# Side-chain chemistry at an antibody interface with serine acetyltransferase

How does an antibody grip a surface where nonpolar side chains, exposed backbone and charges of both signs lie close together? It must cover the greasy patches while giving buried polar groups partners to replace water. Bacterial serine acetyltransferase poses this problem.

Target sequence: MKNVQEALLAPVIGDHVDIGAGAKIIGNITIGEHALIGANAVVTRDVPPYAIVAGIPAKVIGFTQKAGQ

Starting antibody Fv: VH: QVQLQQSGPELVKPGASVKMSCKASGYTFTEYYIGWVKQRTGQGLEWIGEILPNPDKAYYNEKFKDKATLTADKSSNTAYMQLSSLTSEDSAVYFCARALSPEDWPLAYWGQGTTVTVSS VL: DIELTQSPASLSASVGETVTITCRASGNINDRLAWYQQKQGKSPQLLVYKASTLADGVPSRFSGSGSGTQYSLKINSLQPEDFGSYYCQHAPVTKPKTFGGGTKLEIK

Computed backbone of the complex, before any changes:
Amino acid sequence: MKNVQEALLAPVIGDHVDIGAGAKIIGNITIGEHALIGANAVVTRDVPPYAIVAGIPAKVIGFTQKAGQ
Amino acid sequence: QVQLQQSGPELVKPGASVKMSCKASGYTFTEYYIGWVKQRTGQGLEWIGEILPNPDKAYYNEKFKDKATLTADKSSNTAYMQLSSLTSEDSAVYFCARALSPEDWPLAYWGQGTTVTVSS
Amino acid sequence: DIELTQSPASLSASVGETVTITCRASGNINDRLAWYQQKQGKSPQLLVYKASTLADGVPSRFSGSGSGTQYSLKINSLQPEDFGSYYCQHAPVTKPKTFGGGTKLEIK
Repeated sequence: MKNVQEALLAPVIGDHVDIGAGAKIIGNITIGEHALIGANAVVTRDVPPYAIVAGIPAKVIGFTQKAGQ
Repeated sequence: QVQLQQSGPELVKPGASVKMSCKASGYTFTEYYIGWVKQRTGQGLEWIGEILPNPDKAYYNEKFKDKATLTADKSSNTAYMQLSSLTSEDSAVYFCARALSPEDWPLAYWGQGTTVTVSS
Repeated sequence: DIELTQSPASLSASVGETVTITCRASGNINDRLAWYQQKQGKSPQLLVYKASTLADGVPSRFSGSGSGTQYSLKINSLQPEDFGSYYCQHAPVTKPKTFGGGTKLEIK
């Protein structure tokens, strides 16, 4: 993070995002619509729409197969 | 190596439609966004929109949502853009480009461009 | 939507000089900024992303900097092959990806 004011900005979470239990979403980042955040993932980077992310730090491991809810 | 091969130049009349192609090779087509960019002669770049080939989801610049239609064919690894109701304002070079990675979205790999000329 | 104002619109410089091109955003873009080089008649090429990360294969004389609403591209020790146009782009994951108006760099 570049400075303290930027570090205090909250994440922006898109519509229909599924967030697994214990996931942590950290920093001034954007989570795209219909993304799936795996359980216990630590998300520190922007997540594109329809992406499936998992791990520590979270990485894109796939995309949803259909435009889902 | 990542390559995007675009279809050839188009000469079209006002009011018509045109559909251009962007054939991808050298990577897994369904894992990356493909963006589309317009450049009129002597002008800057305009972002038209982008598409994720699976689940075949497109996002548009509001300026172009009634002008451009983005689609993808997973079986041929080809993205398409159709422009409708053409006017002289649509005469431009149109680029397709692939995002750098699934996680980083600036446009790293560019096609050679398709020139569209709309003449009355 | 975010608007990007590039300056200068054009500039001339000699080989060996250092030049700086600026890009101002109408609101905070949180380092979601890329820089592209376009030589006349060619496709754009990515130089910098996330404001300061140099793309693979780009010479180290290029550097990006800035934060918030103010960003810069610096070219140290200008080479003849650096002639062309430069564009900044706001590249967020879910919003329109707006380009700046461009800067034409001419080598004296």

All structures and effects here come from computational prediction, and none is confirmed by experiment. HC and LC mark the antibody's heavy and light chains, each numbered sequentially; residues without either label belong to the target. Each candidate is built on, and compared with, the current lead, initially the starting Fv.

## HC p.Pro102Asp

HC Pro102, in CDR-H3, rests against target Val60. With aspartate there, the score is essentially unchanged and the lead stays. Aspartate also meets Val60, so this contact apparently does not need a proline ring.

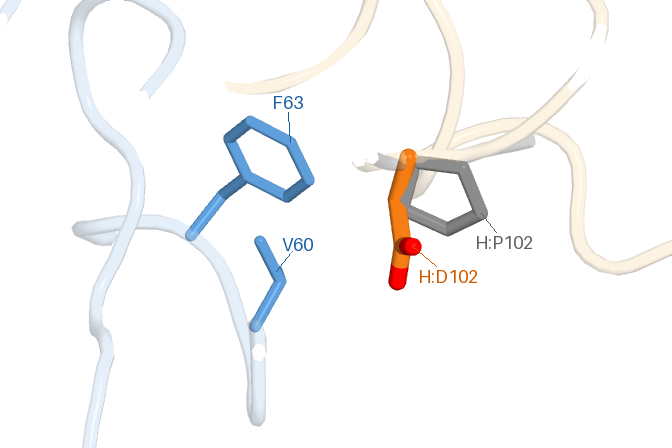
HC p.Pro102Asp near Val60 and Phe63, with the old side chain gray, the new one orange and target residues blue. Each close-up shows one of several predicted models, with close polar atoms joined by dashes; the discussion ignores those that don't recur across predictions.

## HC p.Pro102His

Histidine now replaces the same proline beside Val60. The calculation has no real preference, and the lead stays. The imidazole reaches Phe63 as well as Val60, but the extra contact brings no evident benefit.

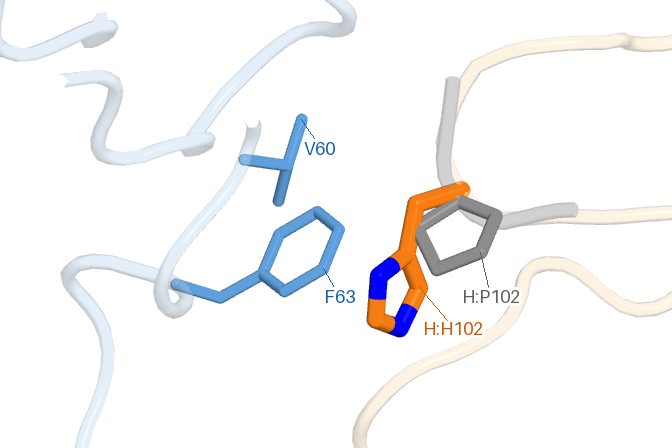
HC p.Pro102His with target Val60 and Phe63.

## HC p.Tyr33His + p.Leu52Gln

HC Tyr33 hydrogen-bonds to the Pro49 backbone, while HC Leu52 lies against Phe63. The modelled interface is about as good as before, and the lead is retained. Histidine makes no stable contact, but glutamine takes over the bond to Pro49, which may compensate.

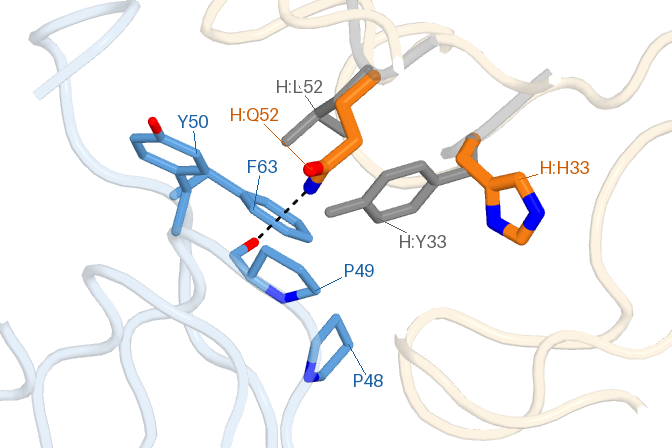
HC p.Tyr33His + p.Leu52Gln with target Pro49, Tyr50 and Phe63.

## HC p.Pro102Ser + p.Glu103Lys

Both original residues touch Val60, and HC Glu103 also hydrogen-bonds to its backbone. This candidate is inferior by the score and is dropped. No reliable pose emerges. Since position 102 tolerates other changes, the charge reversal near target Arg45 and Lys59 is the likelier, though untested, cause.

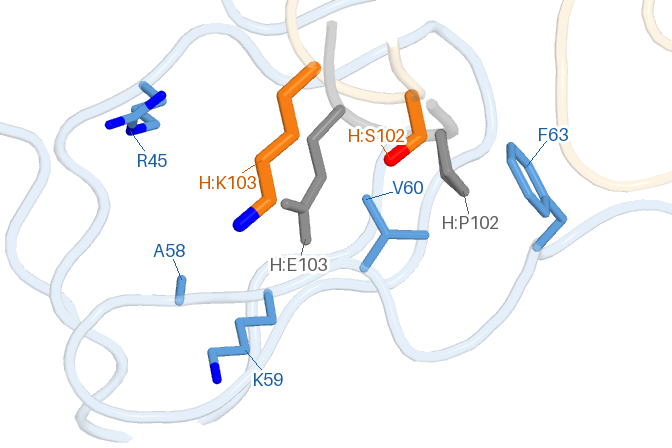
HC p.Pro102Ser + p.Glu103Lys with target Arg45, Lys59 and Val60.

## HC p.Tyr59Asp + LC p.Arg32His

HC Tyr59 hydrogen-bonds to Glu33 and lies against it and Pro49. LC Arg32 bonds to the Asn28 backbone and forms a salt bridge with Asp46. The calculation disfavors the pair, so the lead stands. The binding geometry is uncertain, but an acid near Glu33 and a lost salt bridge are both plausible costs.

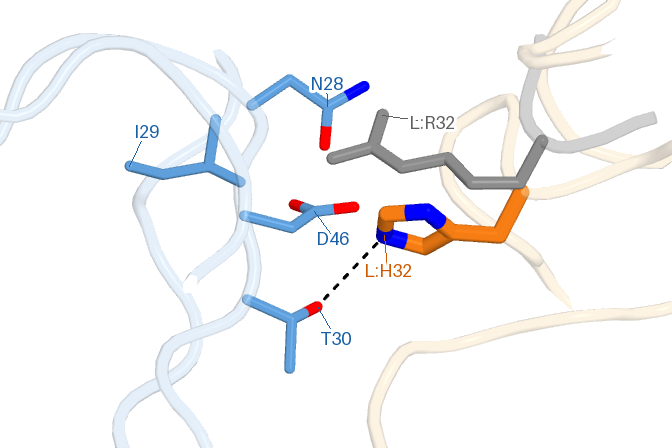
LC p.Arg32His with target Asn28, Thr30 and Asp46.

## HC p.Asn54Lys

HC Asn54, in CDR-H2, only grazes Phe63, Thr64 and Gln65. The lysine candidate is expected to be a much stronger binder and becomes the current lead. Lysine hydrogen-bonds to the Phe63 backbone and lies along Phe63 and Gln65, while HC Leu52 shifts from Phe63 to Pro49 and Tyr50. Reach probably explains the gain: the methylenes supply packing and the amine can serve a backbone carbonyl.

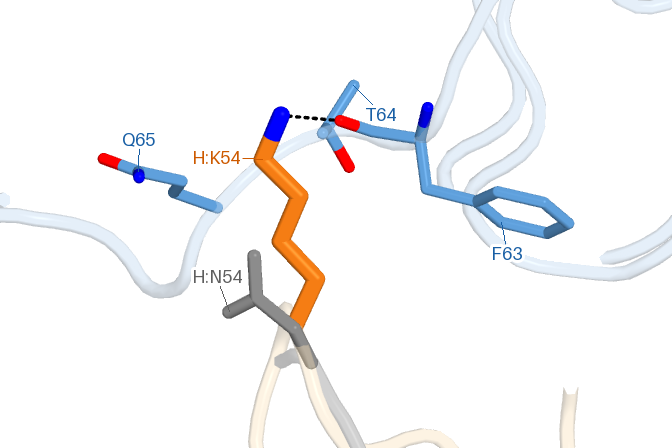
HC p.Asn54Lys with target Phe63, Thr64 and Gln65.

## LC p.Val93Tyr

LC Val93, in CDR-L3, nestles against Thr30, Asp46 and Pro48. With tyrosine, the modelled interface deteriorates sharply, and the mutation is discarded. The ring touches Asp46 through Pro49 but leaves Thr30; HC Trp105 loses Pro48, and HC Leu52 returns to Phe63. A site fitted to valine seems unable to accept the ring without disturbing its neighbors.

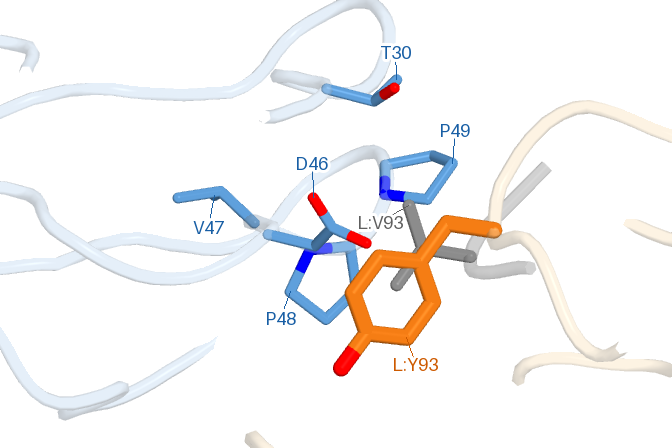
LC p.Val93Tyr with target Thr30, Asp46, Pro48 and Pro49.

## HC p.Glu31Phe + LC p.Arg32Asp

HC Glu31 hardly reaches Phe63, whereas LC Arg32 engages Asn28 and Asp46. A weaker binder is predicted, and the lead stays. Phenylalanine finds Ile61 and Gly62, but the new aspartate sits close to Asp46. Trading a salt bridge for repulsion probably outweighs the added packing.

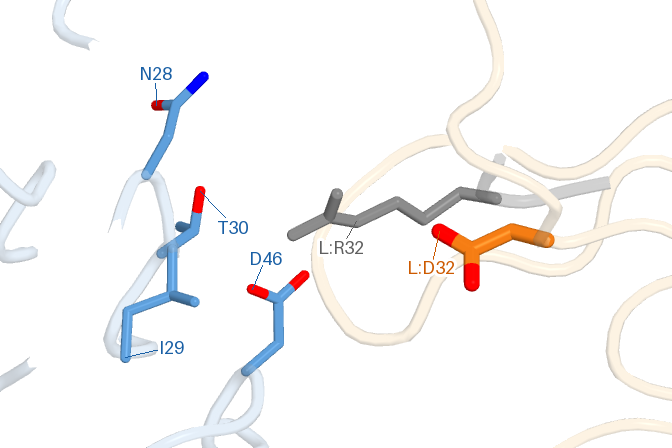
LC p.Arg32Asp with target Asn28, Thr30 and Asp46.

## HC p.Pro55Arg + p.Pro102Arg

In the current lead, HC Pro55 touches Tyr50, and HC Pro102 touches Val60 and Phe63. The double mutation is superior by the score and is carried forward. HC Arg55 extends along Tyr50, Gln65 and Lys66, hydrogen-bonding to Thr64 and the Gln65 backbone. HC Arg102 keeps proline's contacts and bonds to the Val60 backbone. HC Tyr33 also engages Pro49 and Phe63. Long hydrogen-bond donors seem to suit this region, although neither arginine can be credited alone.

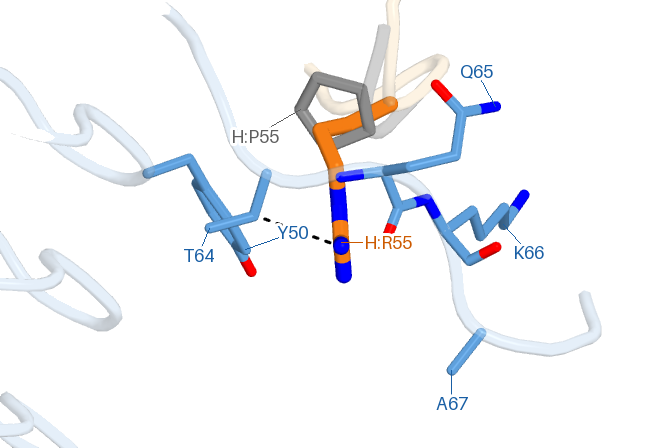
HC p.Pro55Arg with target Tyr50, Thr64, Gln65 and Lys66.

## HC p.Lys57Leu + LC p.Val93Gly

HC Lys57 leans on Tyr50, and LC Val93 contacts Thr30 and Asp46 through Pro48. The calculation strongly disfavors this candidate, leaving the lead in place. Its pose is unresolved. Glycine would leave valine's niche empty, though leucine may also contribute.

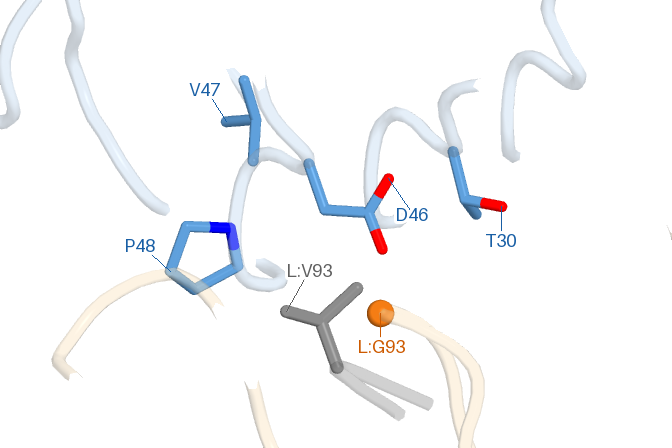
LC p.Val93Gly with target Thr30, Asp46, Val47 and Pro48.

## HC p.Arg55Val + p.Arg102Met

These arginines combine packing with hydrogen bonds to Thr64, Gln65 and Val60. Their replacement is inferior by the score, so both stay. Valine and methionine preserve the packing, and the valine backbone bonds to Lys66, but the arginines' hydrogen bonds vanish. This suggests that at least one polar tip matters.

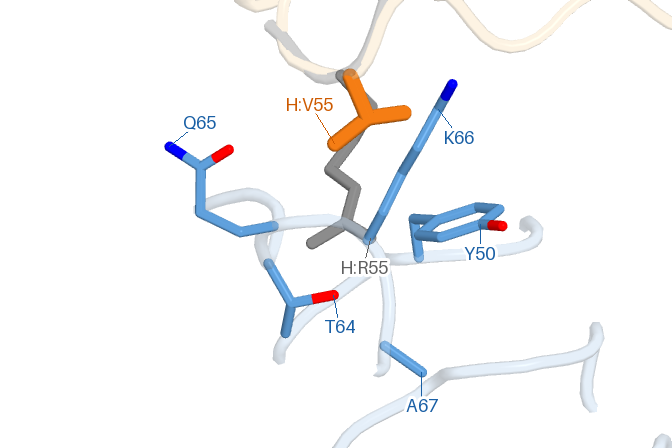
HC p.Arg55Val with target Tyr50, Thr64, Gln65 and Lys66.

## HC p.Tyr33Ser + LC p.Asn30Asp

HC Tyr33 bonds to the Pro49 backbone and touches Phe63; LC Asn30 hydrogen-bonds to Asn28. This candidate is expected to bind far more weakly and is set aside. It has no dependable pose. Serine lacks tyrosine's reach, with no glutamine at HC position 52 to compensate, and aspartate cannot donate asparagine's side-chain hydrogen bond. Either could matter.

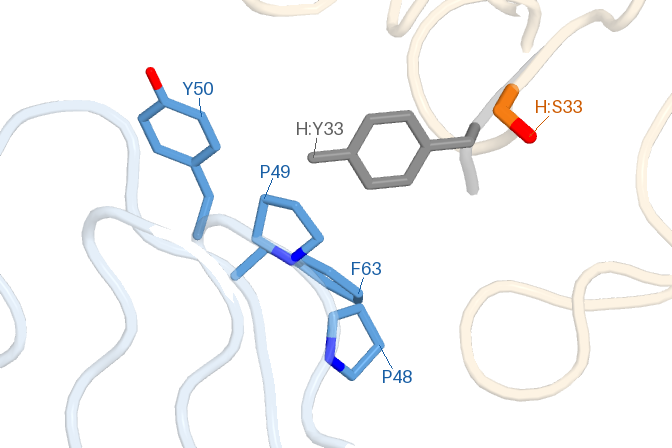
HC p.Tyr33Ser with target Pro49, Tyr50 and Phe63.

## HC p.Asp104Asn + LC p.Arg32Lys

HC Asp104 forms a salt bridge with Arg45, and LC Arg32 pairs with Asp46 while bonding to Asn28. The score shows a markedly inferior candidate, and the lead holds. The model cannot place it with confidence. Asparagine removes a charge, while lysine may fail to span both of arginine's partners; the effects cannot be separated.

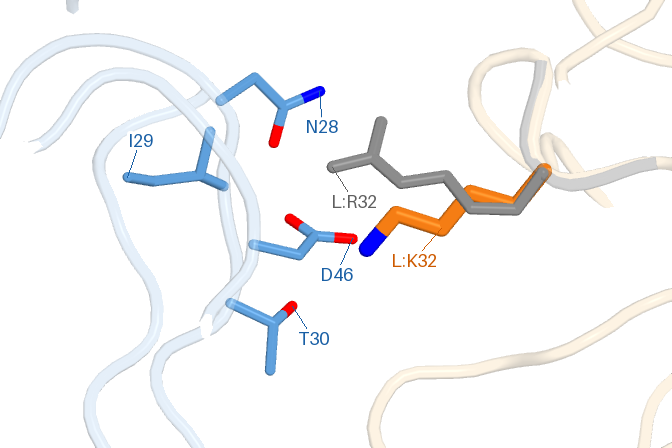
LC p.Arg32Lys, laid onto the earlier design's pose, with target Asn28 and Asp46.

## HC p.Lys57Arg + LC p.Val93Lys

The original residues meet Tyr50 and the niche between Thr30 and Pro48, respectively. The pair is heavily disfavored by the calculation and is not kept. No convincing complex forms in the model. Lysine may fit valine's niche poorly despite nearby Asp46, although the arginine could share responsibility.

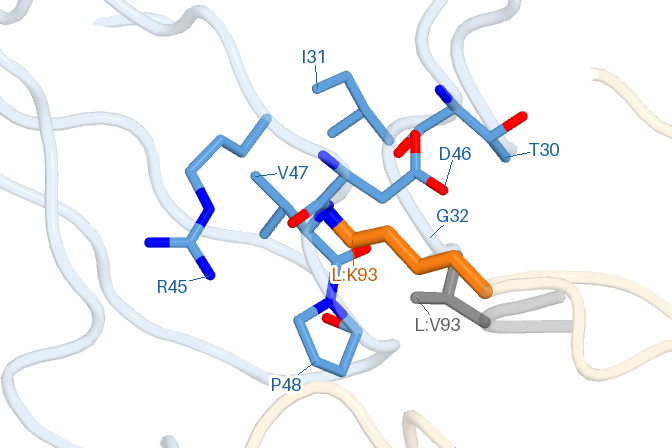
LC p.Val93Lys, laid onto the earlier design's pose, with target Thr30, Asp46 and Pro48.

## HC p.Tyr59Asn + LC p.Val93Leu

HC Tyr59 engages Glu33 and Pro49, and LC Val93 fills its niche beside Pro48. Predicted binding is much weaker, so the lead is unchanged. The pose is again uncertain. Asparagine gives up the aromatic ring, and leucine, though nonpolar, may be the wrong shape.

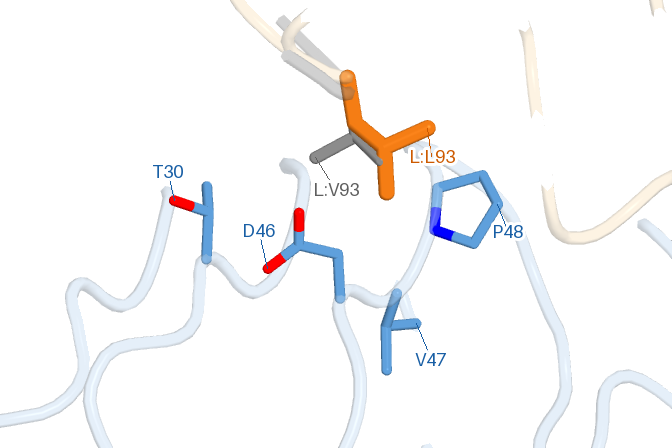
LC p.Val93Leu with target Thr30, Asp46, Val47 and Pro48.

## HC p.Glu103Asp

HC Glu103 now forms a salt bridge with Arg45, touches Lys59 and Val60, and bonds to the Val60 backbone. Shortening it leaves the score about level, and glutamate stays. Aspartate loses the bridge but keeps the rest, while HC Trp105 gains Asp46 and LC Ser67 gains Lys2. This particular bridge appears dispensable.

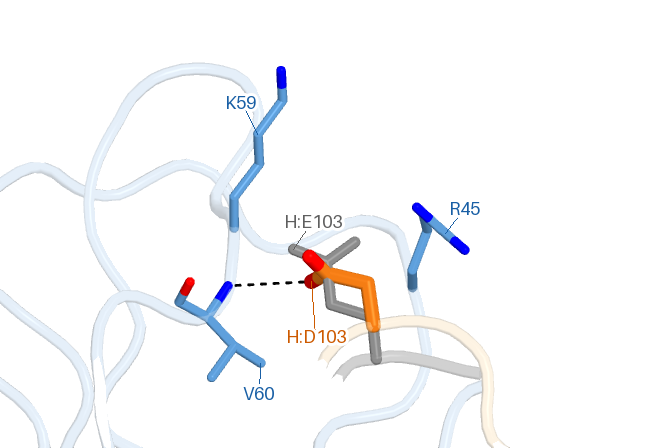
HC p.Glu103Asp with target Arg45, Lys59 and Val60.

## HC p.Asp104Glu + p.Trp105Met

HC Asp104 pairs with Arg45, and HC Trp105 lies on Pro48. The modelled interface improves, and this candidate becomes the current lead. Glutamate only brushes Arg45, while methionine maintains the Pro48 contact. These contacts do not explain the gain, and neither mutation is tested alone.

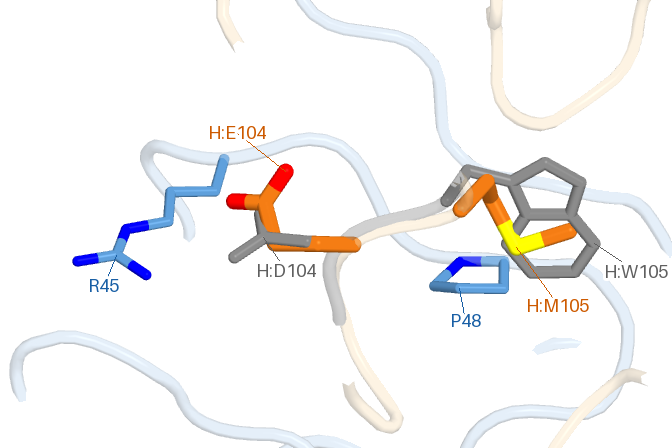
HC p.Asp104Glu + p.Trp105Met with target Arg45 and Pro48.

## HC p.Tyr59Leu + p.Met105Ile

HC Tyr59 contacts Glu33 and Pro49, and HC Met105 covers Pro48. The candidate is far inferior by the score and is rejected. Neither new residue holds a lasting target contact. Leucine lacks the hydroxyl for Glu33, and branched isoleucine may lack methionine's reach.

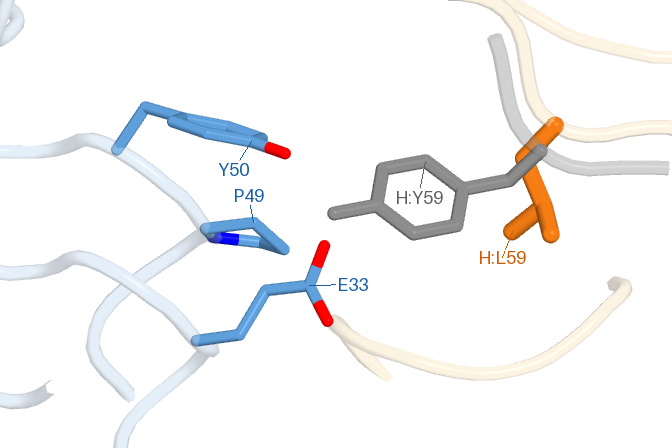
HC p.Tyr59Leu with target Glu33, Pro49 and Tyr50.

## The resulting design and the target's preferences

The best design carries HC p.Asn54Lys + p.Pro55Arg + p.Pro102Arg + p.Asp104Glu + p.Trp105Met, with LC unchanged. Its interface is confidently modelled, and it is predicted to bind much more strongly than the starting Fv.

Final Fv: VH: QVQLQQSGPELVKPGASVKMSCKASGYTFTEYYIGWVKQRTGQGLEWIGEILPKRDKAYYNEKFKDKATLTADKSSNTAYMQLSSLTSEDSAVYFCARALSREEMPLAYWGQGTTVTVSS VL: DIELTQSPASLSASVGETVTITCRASGNINDRLAWYQQKQGKSPQLLVYKASTLADGVPSRFSGSGSGTQYSLKINSLQPEDFGSYYCQHAPVTKPKTFGGGTKLEIK

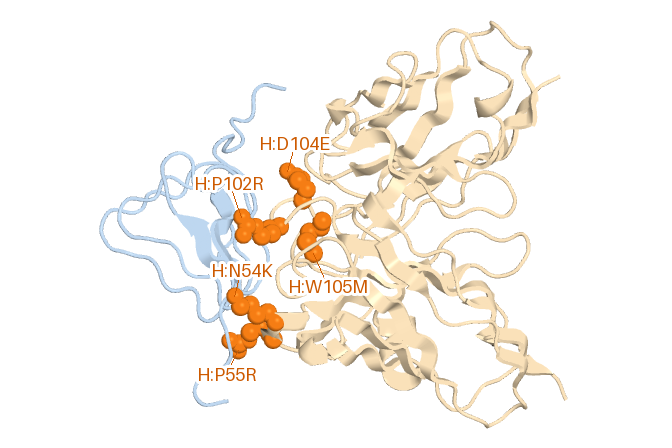
The whole final complex, with the target pale blue, the binder pale orange and side chains that differ from the start as orange spheres.

The predictions favor long hydrogen-bond donors that lie along target Val60 through Lys66 and reach its backbone. HC Lys54 has the clearest support, while HC Arg55 and HC Arg102 are supported as a pair. They also favor an acid at HC position 103 and flexible methionine over Pro48, tested together with HC Glu104. Salt bridges to Arg45 do not appear essential.

Elsewhere, the predictions favor keeping compact LC Val93 between Thr30 and Pro48, aromatic HC Tyr59 beside Glu33 and Pro49, LC Arg32 spanning Asn28 and Asp46, and a donor such as HC Tyr33 for the Pro49 backbone. Most of this evidence comes from paired mutations. The changes to avoid, by these calculations, are a bulky ring at LC position 93, acids facing Glu33 or Asp46, and purely nonpolar replacements for side chains that both pack and hydrogen-bond.